A phenylalanine on a helix, flanked by a leucine and an arginine, marks this site on a Grh/CP2 DB domain-containing protein from jawed vertebrates. Strands and largely polar loops surround it. The binder is a nanobody, numbered sequentially rather than by an antibody scheme.

Target: MVRPRLTIYVCQESQQVRDPQHEHEDGDGSSGTFFVYHAVYLEELTAAELMEKLAQLFRVPAQQIQQIYKQGPTGIHVLVSDEMIQNFQDESCFVLDTMKAESNDSYHIILK

Starting nanobody: EVQLVESGGGLVQAGGSLRLSCVASGIILNFNYAAWYRQPPGNERDWVATILLGITLYADSVKGRFTVSRDNAKNTLYLQMNSLEPEDTATYYCWDLNLQIWGQGTLVTVSS

In silico complex, binder last:
Amino acid sequence: MVRPRLTIYVCQESQQVRDPQHEHEDGDGSSGTFFVYHAVYLEELTAAELMEKLAQLFRVPAQQIQQIYKQGPTGIHVLVSDEMIQNFQDESCFVLDTMKAESNDSYHIILK
Amino acid sequence: EVQLVESGGGLVQAGGSLRLSCVASGIILNFNYAAWYRQPPGNERDWVATILLGITLYADSVKGRFTVSRDNAKNTLYLQMNSLEPEDTATYYCWDLNLQIWGQGTLVTVSS
């Protein structure tokens, strides 16, 4: 595999996977619960490439992703452009969210 | 071993309804990001429906007839299929993003 130009990690908000076979005898807290991050490898560094790879990850048609936004520290949503992707730091981690778009069959992805 | 297990398939007359279920064996799973696919006899596996947190998406061929949902209290993914047509005959599979595995499938046969 050729080394990708950029790797990002995405985690689904509220996603937890529990393992009922593991118990904590010492304490307390969620035994067997963990968050899952998925790696996304980018070569072209374009919004189209990111949409396609996220669609593959979710197993949905890519044309149903209308836009990708980045949520900034103040909660403002900024459109993710090719230029913005080219300035992402390698191995950045994002929490994903989704929002219904105007079209009945499409949605926006939000990187938090 | 962790597995996804589909159930609820069977023989039904055209115009009828079935509800398919999918649960994970060996782990507790909430199906926040999950999908249903189907494979008609002698054909490739086709996308049917996807759930992404609060958003549901459907293939054009099933819109208005099928509904995907989940029950967090029972950790079960569902596909409600109404107004069934002979063309809906297929083995139905569930898929979960977190586990990235398929179930073994449940056969639905719709007779005219």

All structures and effects on binding here are computed, not measured. Each candidate carries mutations in the nanobody and is compared with the reference, the best design so far.

The first candidate combines L52→Y in CDR2 with L97→N in CDR3. L52 packs against target F58 and Y107, and L97 against target Q12, H38, L57 and F58. Modelled with the target, the variant is seemingly a weaker binder. It has no reliable pose, but a polar amide may suit the greasy helix poorly.

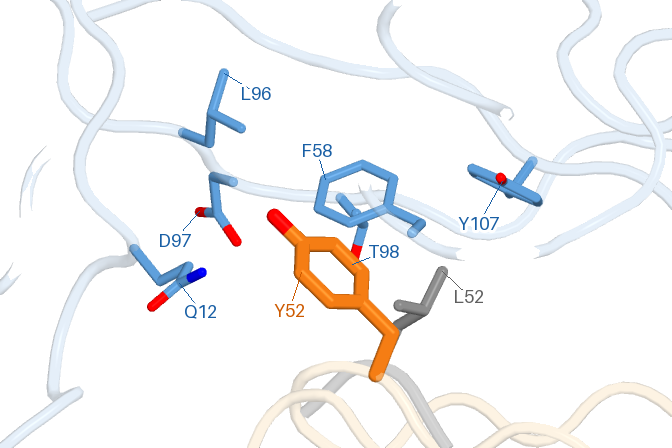
L52→Y overlaid on the reference pose near target F58 and Y107, with the old side chain gray, the new one orange and target residues blue. Dashes in these pictures mark polar contacts in a single prediction; the text counts only contacts that most of the models share.

L97→E comes next, with L57→F in CDR2, where the leucine lies against target D105 and Y107. Predicted affinity is lower than the reference's. No dependable pose emerges; burying a charge beside target F58 could be costly.

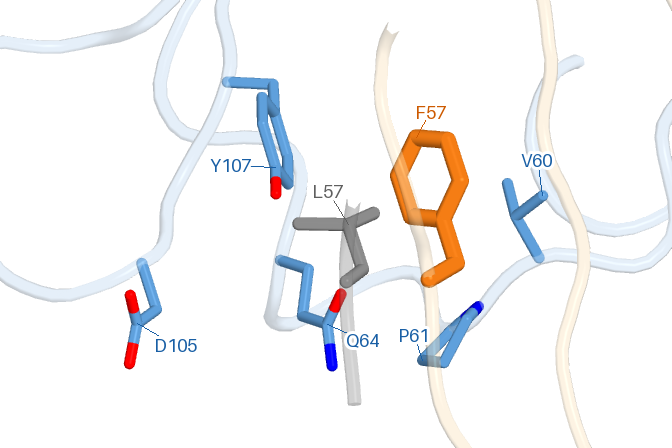
L57→F near target Q64, D105 and Y107.

Another candidate keeps its side chains hydrophobic: I27→L, L52→I and L97→F. I27, in CDR1, rests on target V17 and R18, while both leucines touch target F58. Against the reference, the mutations lower predicted affinity. The pose is uncertain, but shape may matter as well as hydrophobicity.

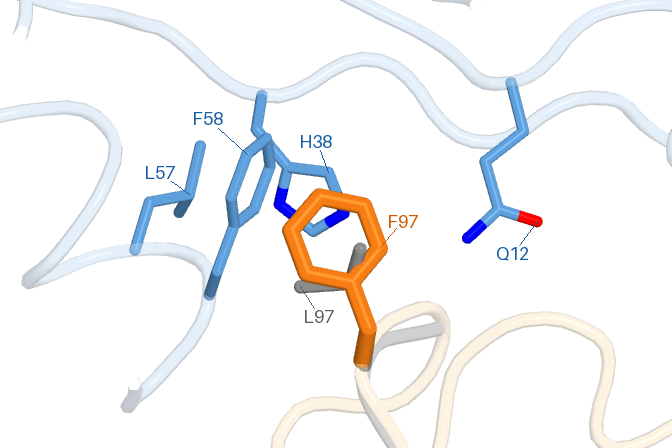
L97→F near target Q12, H38, L57 and F58.

I28→S, I55→R and L57→D make three positions polar. I28 packs on target P20 and hydrogen-bonds, backbone to backbone, with target R18. I55 covers target T98, M99 and K100, and L57 meets target D105 and Y107. If these go ahead, the reference is expected to remain the better binder. The variant cannot be placed reliably, perhaps because each new charge would face a like one, target K100 or D105.

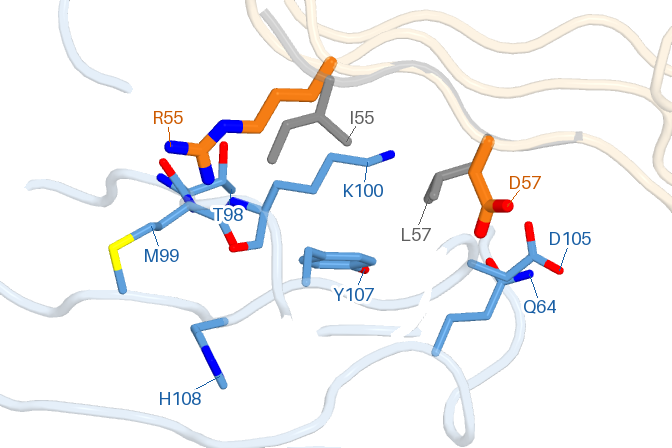
I55→R and L57→D overlaid on the reference pose near target K100, D105 and Y107.

L57→F and L97→F are now paired, putting rings where leucines touch target Y107 and F58, respectively. The modelled variant appears to bind more weakly. Its pose is unresolved, and either ring might be too bulky.

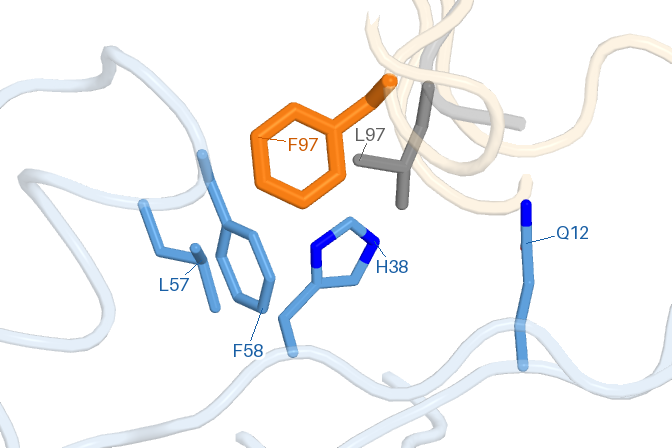
L97→F beside target H38, L57 and F58.

The next candidate carries Y33→W in CDR1 and Q100→L in CDR3. Y33 packs on target Q12 and F58, and Q100 hydrogen-bonds to target H38. Predicted affinity is much higher, and this becomes the reference. W33 reaches across target Q12, L96, D97 and T98 and hydrogen-bonds to the backbone of target E13. L100 packs on target H38 and L57. Broader nonpolar contact probably helps, though the credit cannot be divided.

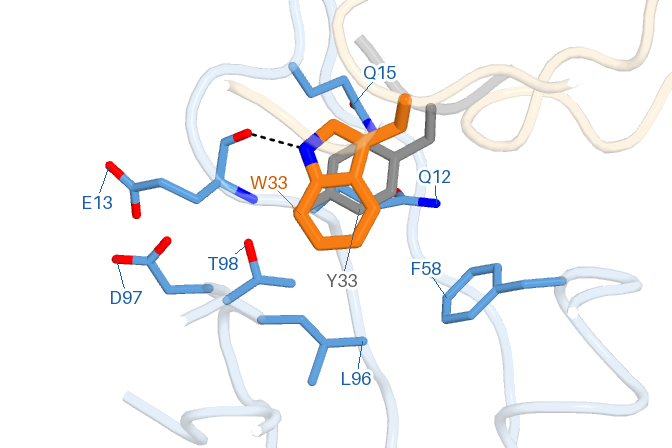
Y33→W near target Q12, E13, L96, D97 and T98.

L97→M and L99→N both alter CDR3. L97 now touches target F58 and makes a backbone hydrogen bond to target Q12, while L99 rests on target V17. Relative to the reference, the pair sharply lowers predicted affinity. M97 touches target L57, N99 finds no lasting partner, and binder I28 loses target R18 and P20. Removing the nonpolar cover from V17 may loosen that whole loop.

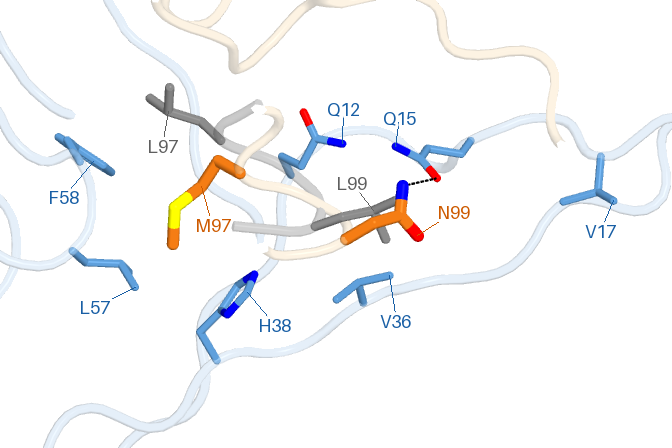
L97→M and L99→N near target V17, V36, L57 and F58.

I28→Q and W33→Q replace the isoleucine on target R18 and P20 and the tryptophan spanning target L96 to T98. With these in place, the reference is predicted to be by far the better binder. No trustworthy pose remains; flexible amides presumably replace these packing surfaces poorly.

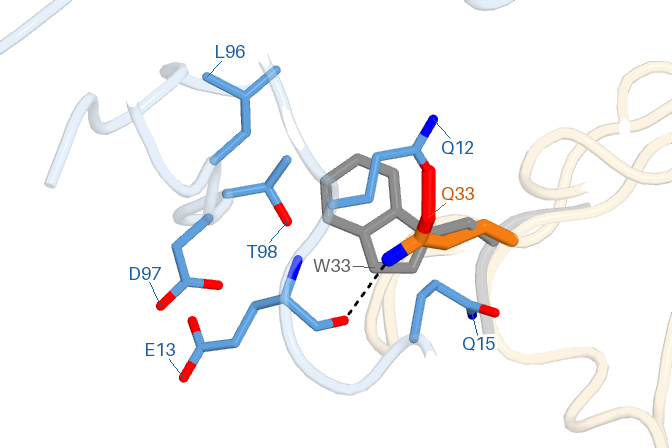
W33→Q near target Q12, L96, D97 and T98.

Next are N30→H in CDR1 and L57→T. N30 touches target Q16 and hydrogen-bonds to the backbone of target S14; L57 lies against target Q64, D105 and Y107. The modelled variant is seemingly a stronger binder and becomes the reference. H30 only grazes target Q16, whereas T57 keeps the leucine's partners and adds a hydrogen bond to target Q64. A small hydroxyl side chain plausibly suits this polar edge, although it is not tested alone.

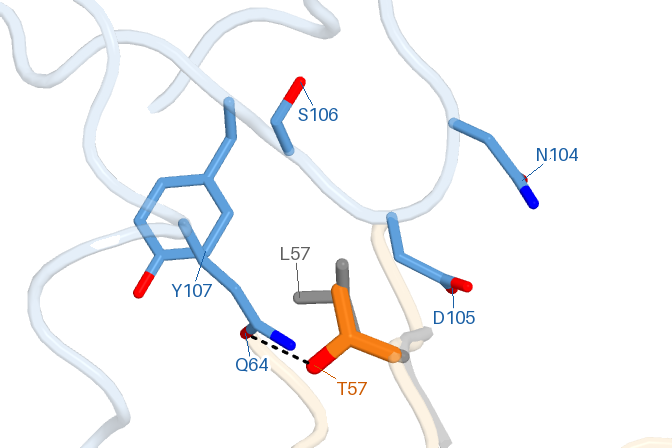
L57→T near target Q64, D105 and Y107.

L53→V, I55→V and Y58→R all fall in CDR2. L53 brushes target E13, S14, D97 and T98, and Y58 brushes target D105. I55 packs on target T98, M99, K100 and Y107. Predicted affinity is far below the reference's. V53 has no persistent contact, R58 makes a backbone hydrogen bond to target D105, and V55 loses target T98 and M99. Valine may be too short to cover that strand.

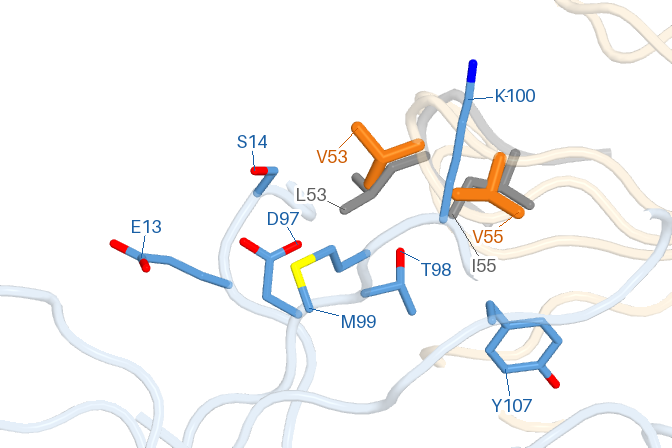
I55→V and L53→V near target T98, M99, K100 and Y107.

W33→F shrinks the ring spanning target L96 to T98, and L100→Q restores glutamine where leucine touches target H38, L57 and F58. Taking the reference as baseline, they greatly reduce predicted affinity. F33 meets target Q12, F58 and L96 but misses D97, T98 and the E13 hydrogen bond. Q100 hydrogen-bonds to target H38 but leaves the helix. That bond apparently cannot repay the lost packing.

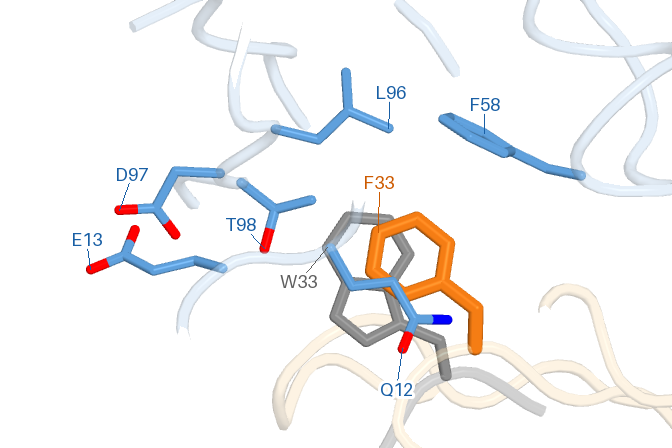
W33→F near target Q12, F58, L96 and T98.

N32→F in CDR1 accompanies L99→N. N32 hydrogen-bonds to the backbone of target S14, and L99 covers target V17. If both go ahead, the reference should, by prediction, bind far better. The pose is undetermined, but phenylalanine cannot supply that side-chain bond, and asparagine probably covers valine poorly.

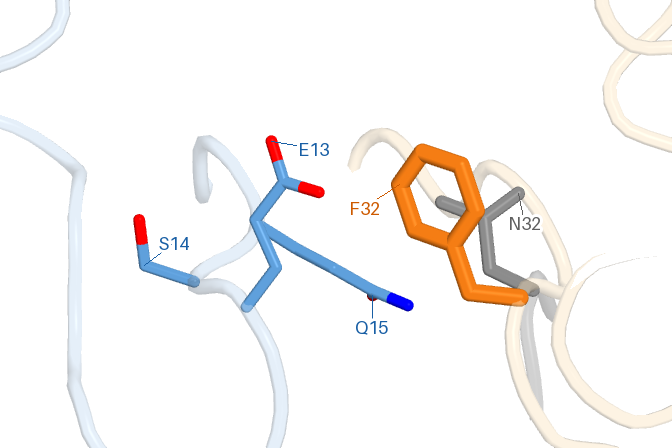
N32→F near target E13, S14 and Q15.

L52→M changes a residue now packed on target T98 and Y107, and T57→V removes the hydroxyl at the position bonded to target Q64. In the model, the variant seems a weaker binder. Both new residues keep their packing partners, but the Q64 bond disappears and binder I55 slips off target Y107. Because valine nearly matches threonine in shape, the missing hydroxyl is a reasonable suspect.

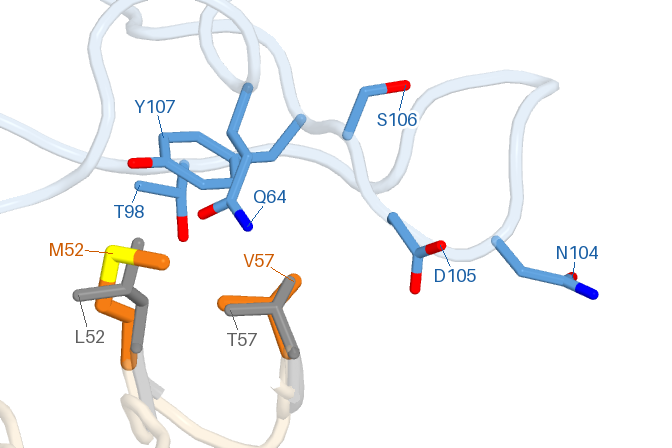
T57→V and L52→M near target Q64, T98 and Y107.

L53→G and G54→D in CDR2 come with L97→M. L53 and G54 only skim the target, while L97 packs on target F58 and bonds through its backbone to target Q12. Predicted affinity is higher, making this the reference. G53 and D54 hold no steady contacts, but M97 lies against target F58 and V60. Binder W33 gains target F58 while losing its bond to target E13, and binder N98 hydrogen-bonds to target Q12. Flexible methionine may fit the helix well, which would implicate L99→N in their earlier joint loss, though the CDR2 changes could also contribute here.

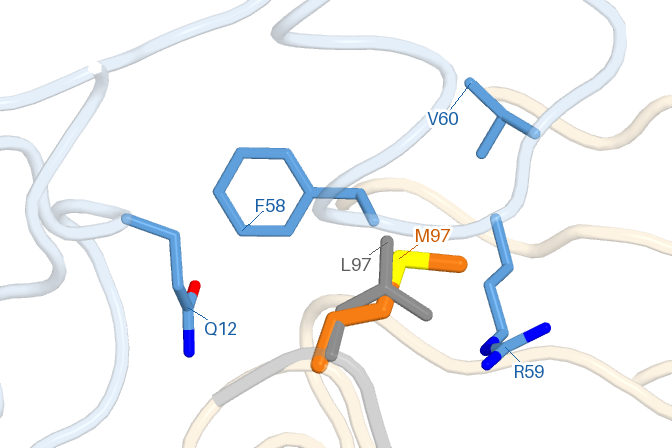
L97→M near target Q12, F58 and V60.

I28→A trims the side chain on target R18 and P20, and I55→D puts a charge where isoleucine covers target T98 to K100. Measured against the reference in the model, the pair lowers affinity steeply. No pose is convincing. Both mutations remove nonpolar surface, which a possible attraction to target K100 seems unable to offset.

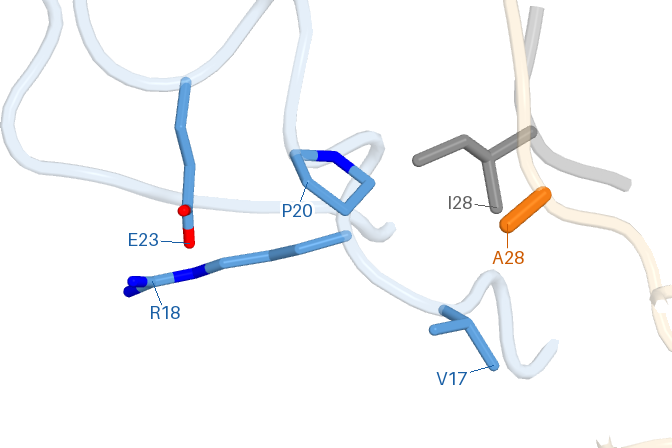
I28→A near target V17, R18 and P20.

Y58→F alters a residue at the fringe of target D105, and L100→Y enlarges the one on target H38, L57 and F58. With both adopted, the reference is expected to be much the better binder. F58 of the binder has no stable contact, and Y100 trades target F58 for R59. Binder W95 loses its hydrogen bond and binder M97 leaves target V60, suggesting that the larger ring displaces CDR3.

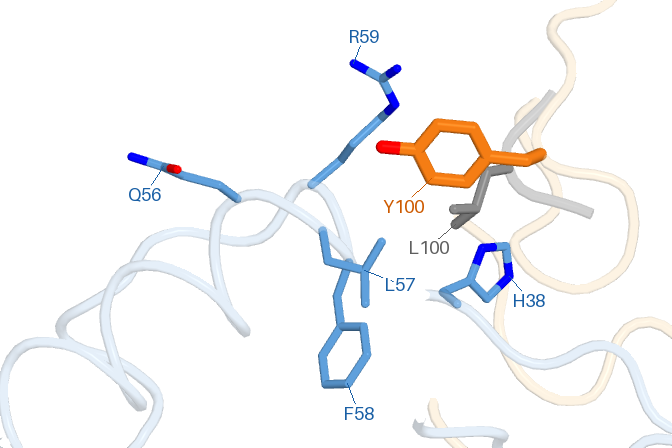
L100→Y near target H38, L57, F58 and R59.

W95→Q and L100→I both affect CDR3. W95 packs on target F58 and R59 and hydrogen-bonds to the F58 backbone; L100 meets target H38, L57 and F58. The modelled variant is seemingly a far weaker binder. It has no credible pose, and losing the indole or moving the leucine's branch could each disturb packing on the helix.

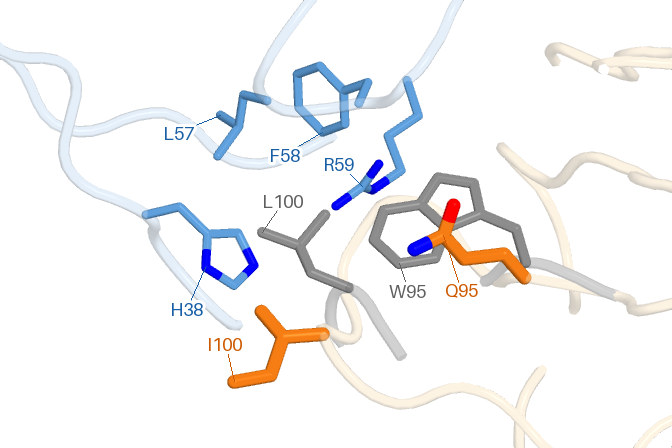
L100→I and W95→Q overlaid on the reference pose near target H38, L57, F58 and R59.

The best design overall carries N30→H, Y33→W, L53→G, G54→D, L57→T, L97→M and Q100→L. Its modelled interface is confident, and it is predicted to bind far better than the starting nanobody.

Final nanobody: EVQLVESGGGLVQAGGSLRLSCVASGIILHFNWAAWYRQPPGNERDWVATILGDITTYADSVKGRFTVSRDNAKNTLYLQMNSLEPEDTATYYCWDMNLLIWGQGTLVTVSS

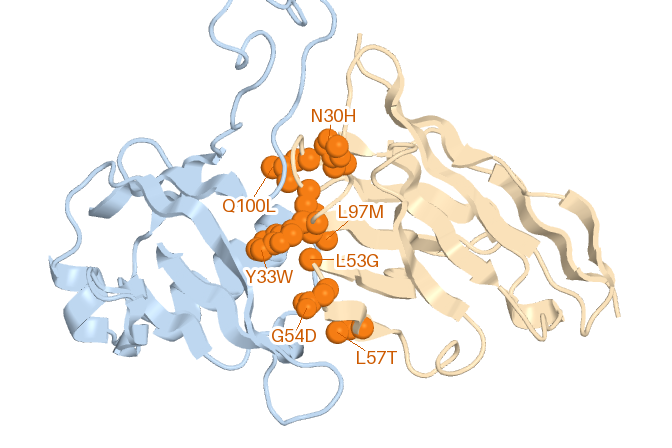
The final complex, with the target pale blue, the binder pale orange and side chains that differ from the start as orange spheres.

The predictions favor a hydrophobic cluster around target F58: binder W95, M97 and L100, with W33 extending onto target L96 to T98. They also favor aliphatic side chains on either flank, with binder I28 on target R18 and P20, L99 on target V17, and L52 and I55 near target T98 and Y107. At the polar edge, binder T57 hydrogen-bonds to target Q64, while framework Y37 bonds to the backbone of target R59 and framework K63 forms a salt bridge with target D105.

The predictions disfavor smaller or polar replacements at binder positions 28, 33, 55, 95 and 99, polar residues at 97 and 100, and aromatic rings at 57, 97 and 100. Because every candidate changes several residues at once, these preferences remain inferences.